The target, the putative catalytic core domain of a MazG NTP pyrophosphohydrolase from an Archaeoglobales archaeon, presented a surface of mixed chemistry. Aliphatic and aromatic side chains shared a largely helical face with lysines, glutamates and an arginine. A binder had to cover the greasy parts without stranding the charges beside them.

Target sequence: MKDILGKAVEEWGVNVNLWVFVEEVGELVKEIAKAVRYEPNYNKIIEEVADVEIALELLKIIFKLDQEHIERIKKDKIERLKERLEAVES

The starting design was a 74-residue minibinder: NIDEEAKVVEVFGELLARLAKIMRSDSPEKKEKVIKEQEETLSNSNISEEDKDRILDTLIEIYEELEKILKKLQ

All structures and binding outcomes here were predicted by computer, and none was measured. Each step was compared with the parent sequence, meaning the best design up to that point.

## Step 1: K7H

K7H replaced a lysine in the binder's first helix. The starting design could not be placed reliably on the target, so the lysine had no assignable contacts. Predicted affinity increased, and the substitution was kept. The complex now had a defined pose, with H7 against target R37. A largely neutral ring probably made a better neighbour for arginine than another positive charge.

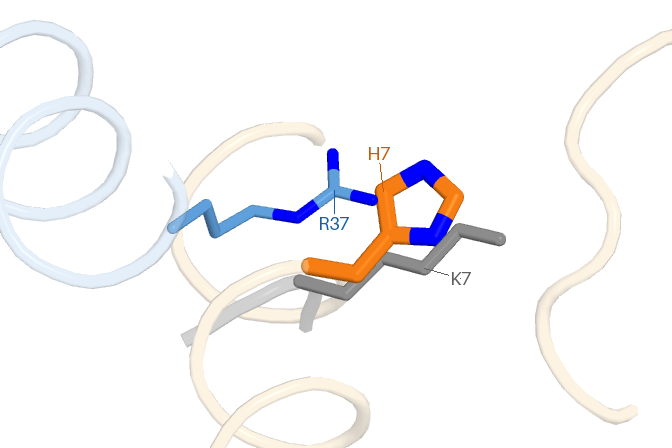
K7H beside target R37, with the old side chain gray, the new one orange and target residues blue. These views use one predicted model apiece and draw its polar contacts as dashes; the text follows the consensus of the predictions, so the two can differ.

## Step 2: V9I+L66F

Binder V9 rested on target A33, while L66, in the third helix, met target L18 and W19. Enlarging both left predicted affinity about level, and the parent sequence stayed. I9 still met A33, and F66 additionally reached target V22, but binder Y63 lost its hold on W19. Gains and losses may have cancelled.

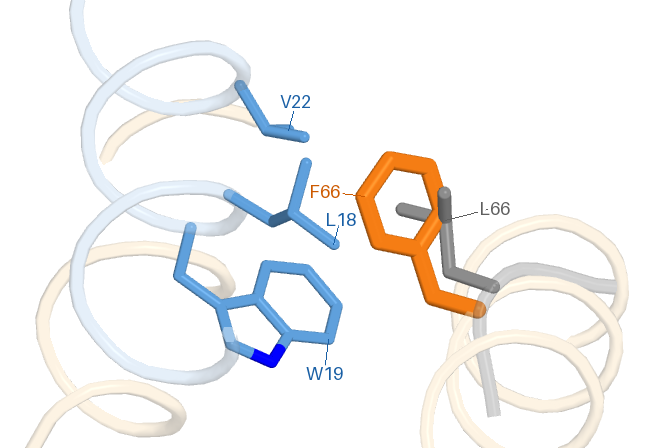
L66F with target L18, W19 and V22.

## Step 3: E10T

E10T removed a first-helix glutamate that lay along target K34 and formed a salt bridge with R37. Predicted affinity decreased sharply, and the variant was discarded. No dependable pose remained. Threonine, short and uncharged, presumably could neither reach nor compensate these basic residues.

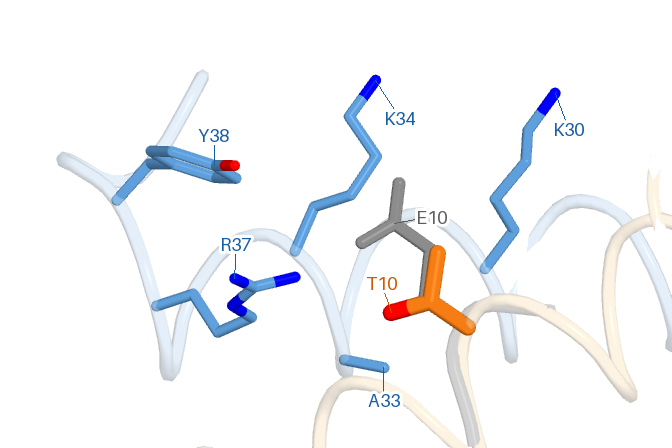
E10T near target K30, K34 and R37.

## Step 4: D3Y+M23F

Two aromatics entered the first helix, replacing D3, which paired with target R37, and M23, which leaned on target W19. A large decrease in predicted affinity ruled the pair out. The binder no longer had a credible placement. Losing a salt bridge was a plausible cause, though crowding by F23 could also have contributed.

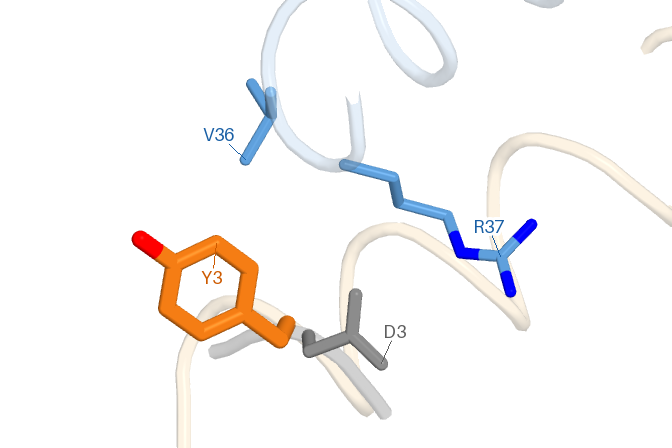
D3Y beside target V36 and R37.

## Step 5: L16A+L70K

Binder L16 covered target V22 and G26, and L70 sat against target V14, N15 and L18. With both replaced, predicted affinity decreased, so neither substitution was retained. The pose became uncertain. Alanine probably left a gap, and lysine would have brought charge to a mostly nonpolar patch, but their effects could not be separated.

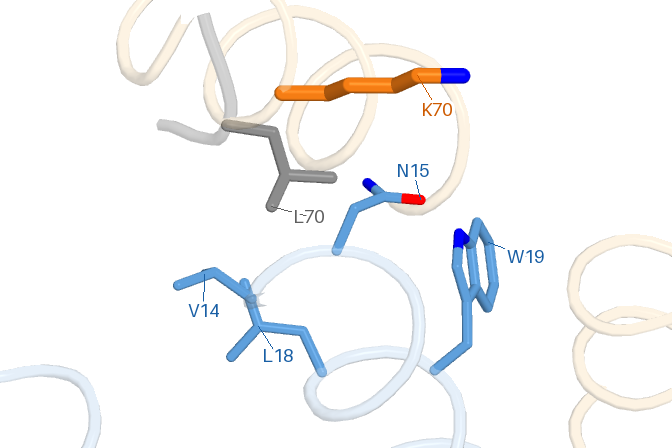
L70K among target V14, N15, L18 and W19.

## Step 6: L66M

L66M revisited the binder leucine facing target L18 and W19. It increased predicted affinity and joined the parent sequence. Methionine kept both contacts and added target V22, while binder Y63 eased away from W19. Phenylalanine had made the same contacts without a gain, so a flexible chain may have fitted better than a rigid ring, although V9I clouded that comparison.

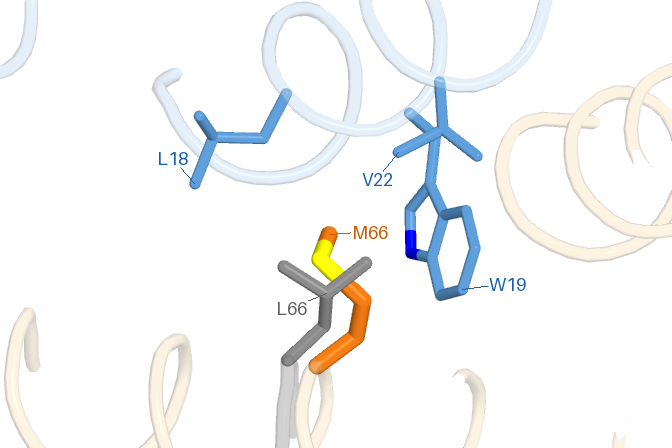
L66M against target L18, W19 and V22.

## Step 7: Q74E

Q74E altered the binder's last residue, which only grazed target N15. Predicted affinity was essentially unchanged, and glutamine was retained. E74 found no lasting partner, suggesting that this terminus contributed little.

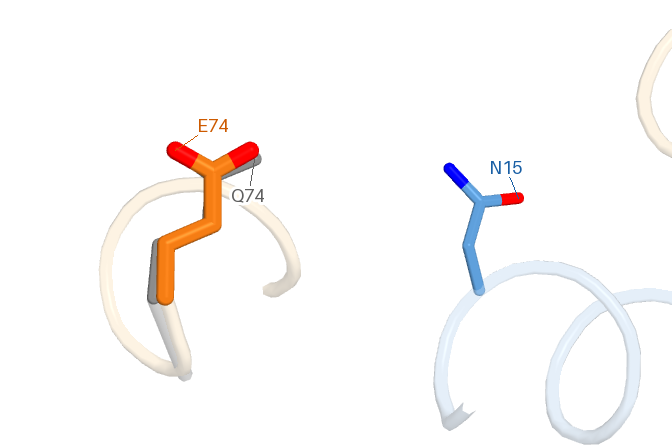
Q74E near target N15.

## Step 8: A20P+K21Q+M23R

In the first helix, A20 nestled against target W19, V22 and E23, K21 touched target E23, and M23 touched W19. The triple substitution decreased predicted affinity and was dropped. P20 and R23 preserved the old contacts, but Q21 disengaged. Binder R24 also lost target W19 and V20, although Y63 regained W19. Proline may have distorted the helix, and removing a positive charge near E23 may have added to the cost.

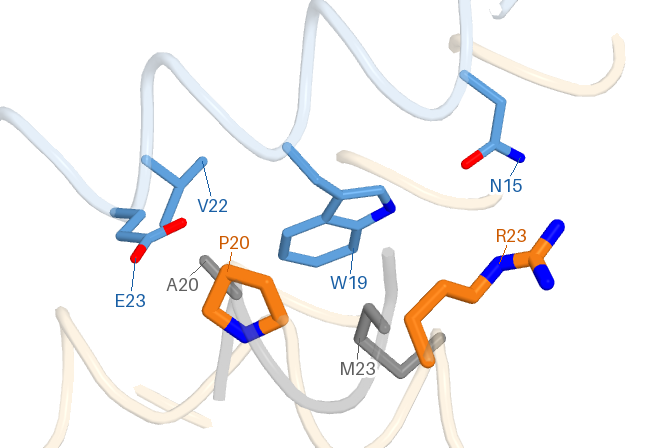
A20P and M23R with target W19, V22 and E23.

## Step 9: E10D

E10D shortened the binder's partner for target K34 and R37 by one methylene while preserving its charge. The decrease in predicted affinity was steep, and the parent sequence stood. As with threonine, no reliable pose emerged. Charge alone was apparently insufficient, and glutamate's reach seemed necessary too, perhaps along with its greater helix propensity.

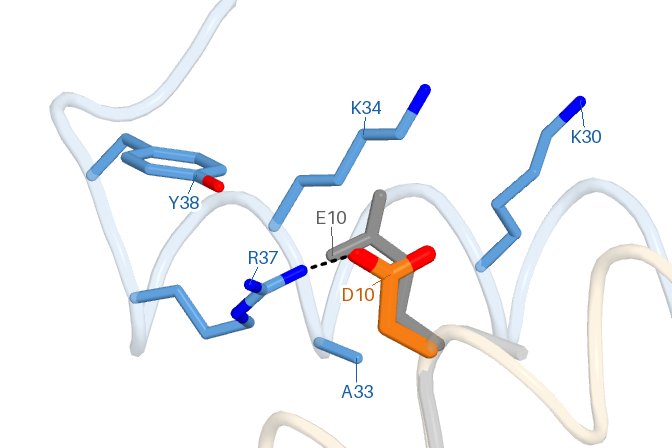
E10D near target K30, K34 and R37.

## Step 10: E10M+L16Q+Q74H

This step replaced binder E10, beside target K34 and R37, L16, over target V22 and G26, and Q74, at the edge of target N15. Predicted affinity decreased greatly, and all three were abandoned. The complex again lacked a trustworthy arrangement. Methionine offered length without charge, consistent with position 10 needing both, but polar Q16 could also have been responsible.

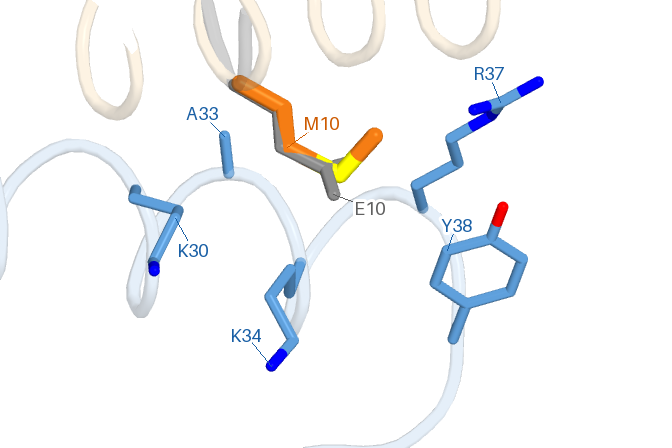
E10M near target K30, K34 and R37.

## Step 11: Y63M+L70I

In the third helix, Y63 by now only brushed target W19, whereas L70 contacted target N15, L18 and W19. Together the substitutions increased predicted affinity and were carried forward. M63 remained marginal, and I70 kept N15 and W19 but gave up L18. The contacts did not explain the gain.

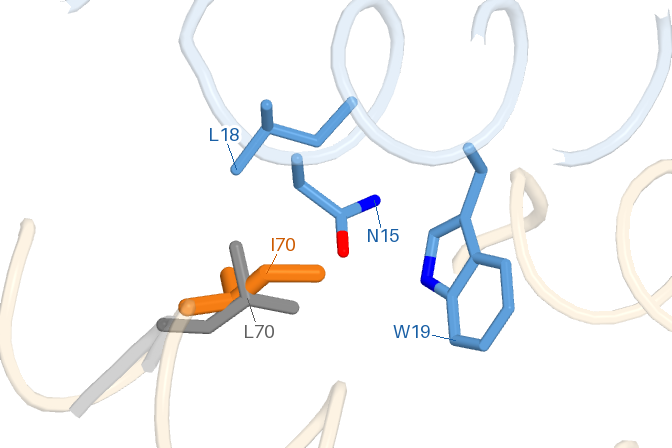
L70I with target N15, L18 and W19.

## Step 12: V9A+K33E+I69L

Binder V9 lay on target A33, while binder K33, in the second helix, and I69, in the third, had no persistent partners. An increase in predicted affinity made this the new parent sequence. A9 lightly touched target V29 and A33, L69 began to reach target L18 and F63, and E33 stayed out of contact. A smaller residue at 9 may have allowed a closer approach, or leucine may have extended the hydrophobic surface, but neither was tested alone.

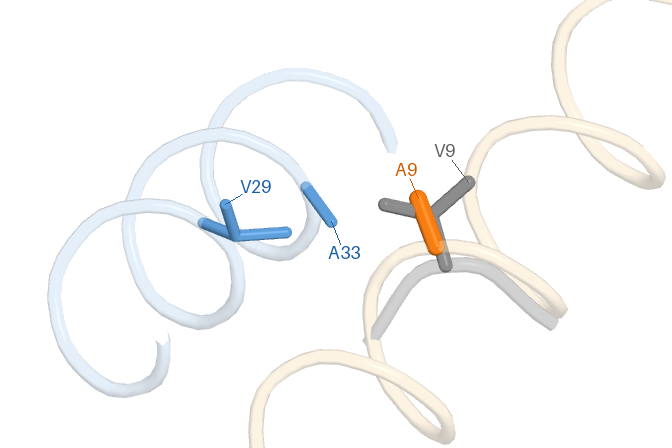
V9A beside target V29 and A33.

## Step 13: L69H

L69H put a polar ring where the binder's leucine skimmed target L18 and F63. Predicted affinity decreased, and leucine stayed. H69 made no sustained contact. Binder M66 lost L18 and L73 lost target V14, although I70 recovered L18. Histidine probably suited this greasy edge poorly and unsettled its neighbours.

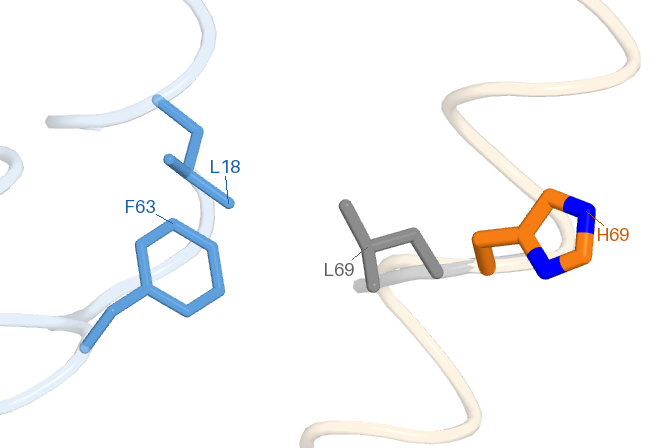
L69H near target L18 and F63.

## Step 14: L19M+T41I+M63L

Binder L19 pressed on target W19, M63 just reached it, and T41, in the second helix, was clear of the target. Predicted affinity increased, and all three substitutions were adopted. M19 and L63 made much the same contacts as their predecessors, and I41 made none, but binder L69 now sat firmly on target L18 and F63. The helices may have settled slightly differently, though no single substitution could be credited.

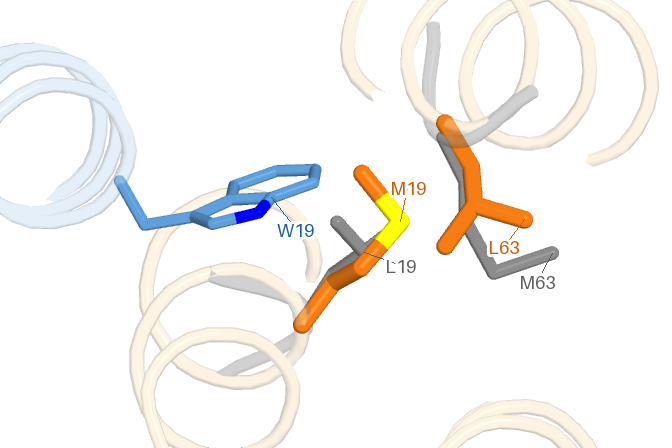
L19M and M63L around target W19.

## Step 15: N44E

N44E added a charge at a second-helix position with no regular target contact. Predicted affinity hardly moved, so the parent sequence was kept. The glutamate also stayed away from the target, which likely explained the indifference.

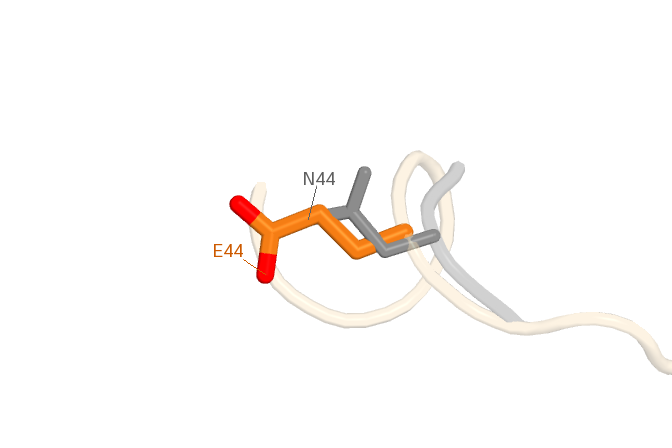
N44E on the binder, with no target residue close enough to draw.

## Step 16: V34A

V34A trimmed another second-helix residue outside the interface. There was no appreciable change in predicted affinity, and valine remained. Alanine made no target contact either, and the binder apparently tolerated the lost bulk.

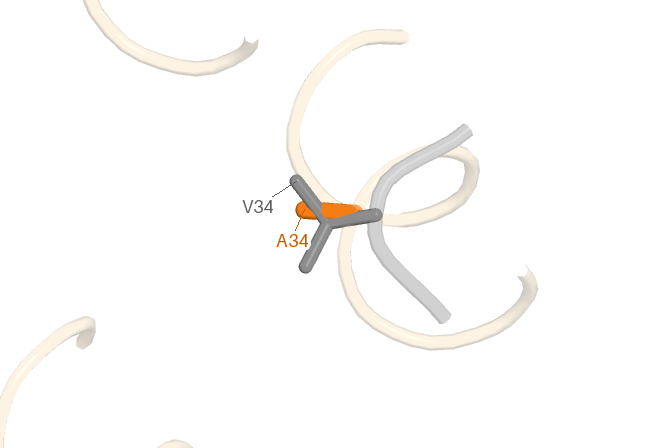
V34A on the binder, with no target residue near enough to show.

## The final design

The best design came from step 14 and carried K7H+V9A+L19M+K33E+T41I+Y63L+L66M+I69L+L70I. Its predicted affinity was far above that of the start, and its interface was confidently modelled.

Final sequence: NIDEEAHVAEVFGELLARMAKIMRSDSPEKKEEVIKEQEEILSNSNISEEDKDRILDTLIEILEEMEKLIKKLQ

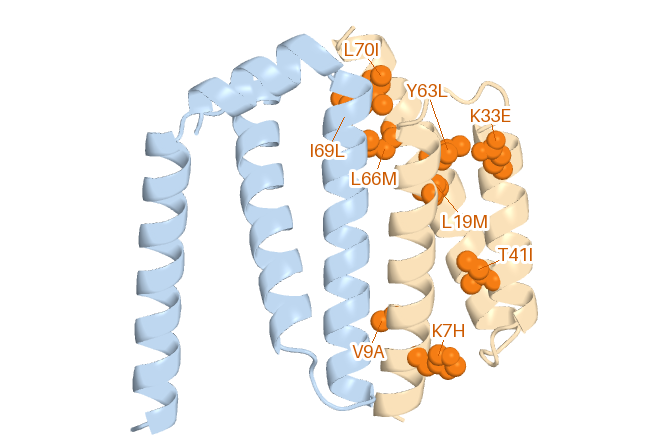
The final complex, with the target pale blue, the binder pale orange and side chains that differ from the start as orange spheres.

The predictions favored a first helix that answered the target's charges. Binder D3 and E10 paired with target R37, E14 with target K30, and R24 with target E23. The clearest requirements were glutamate at position 10 and histidine rather than lysine at 7. Alanines at binder positions 6, 17 and 20 lay close against the target helix, with L16 covering target V22 and G26.

At the hydrophobic end, the predictions favored binder methionines at 19, 23 and 66 around target W19, with L69, I70 and L73 covering target V14, N15, L18 and F63. They argued against shortening or neutralizing E10 and against histidine at 69. Less certainly, because these came in combinations, they disfavored losing D3 or L16, proline at 20 and lysine at 70. Single substitutions at binder positions 34, 44 and 74 offered no predicted benefit.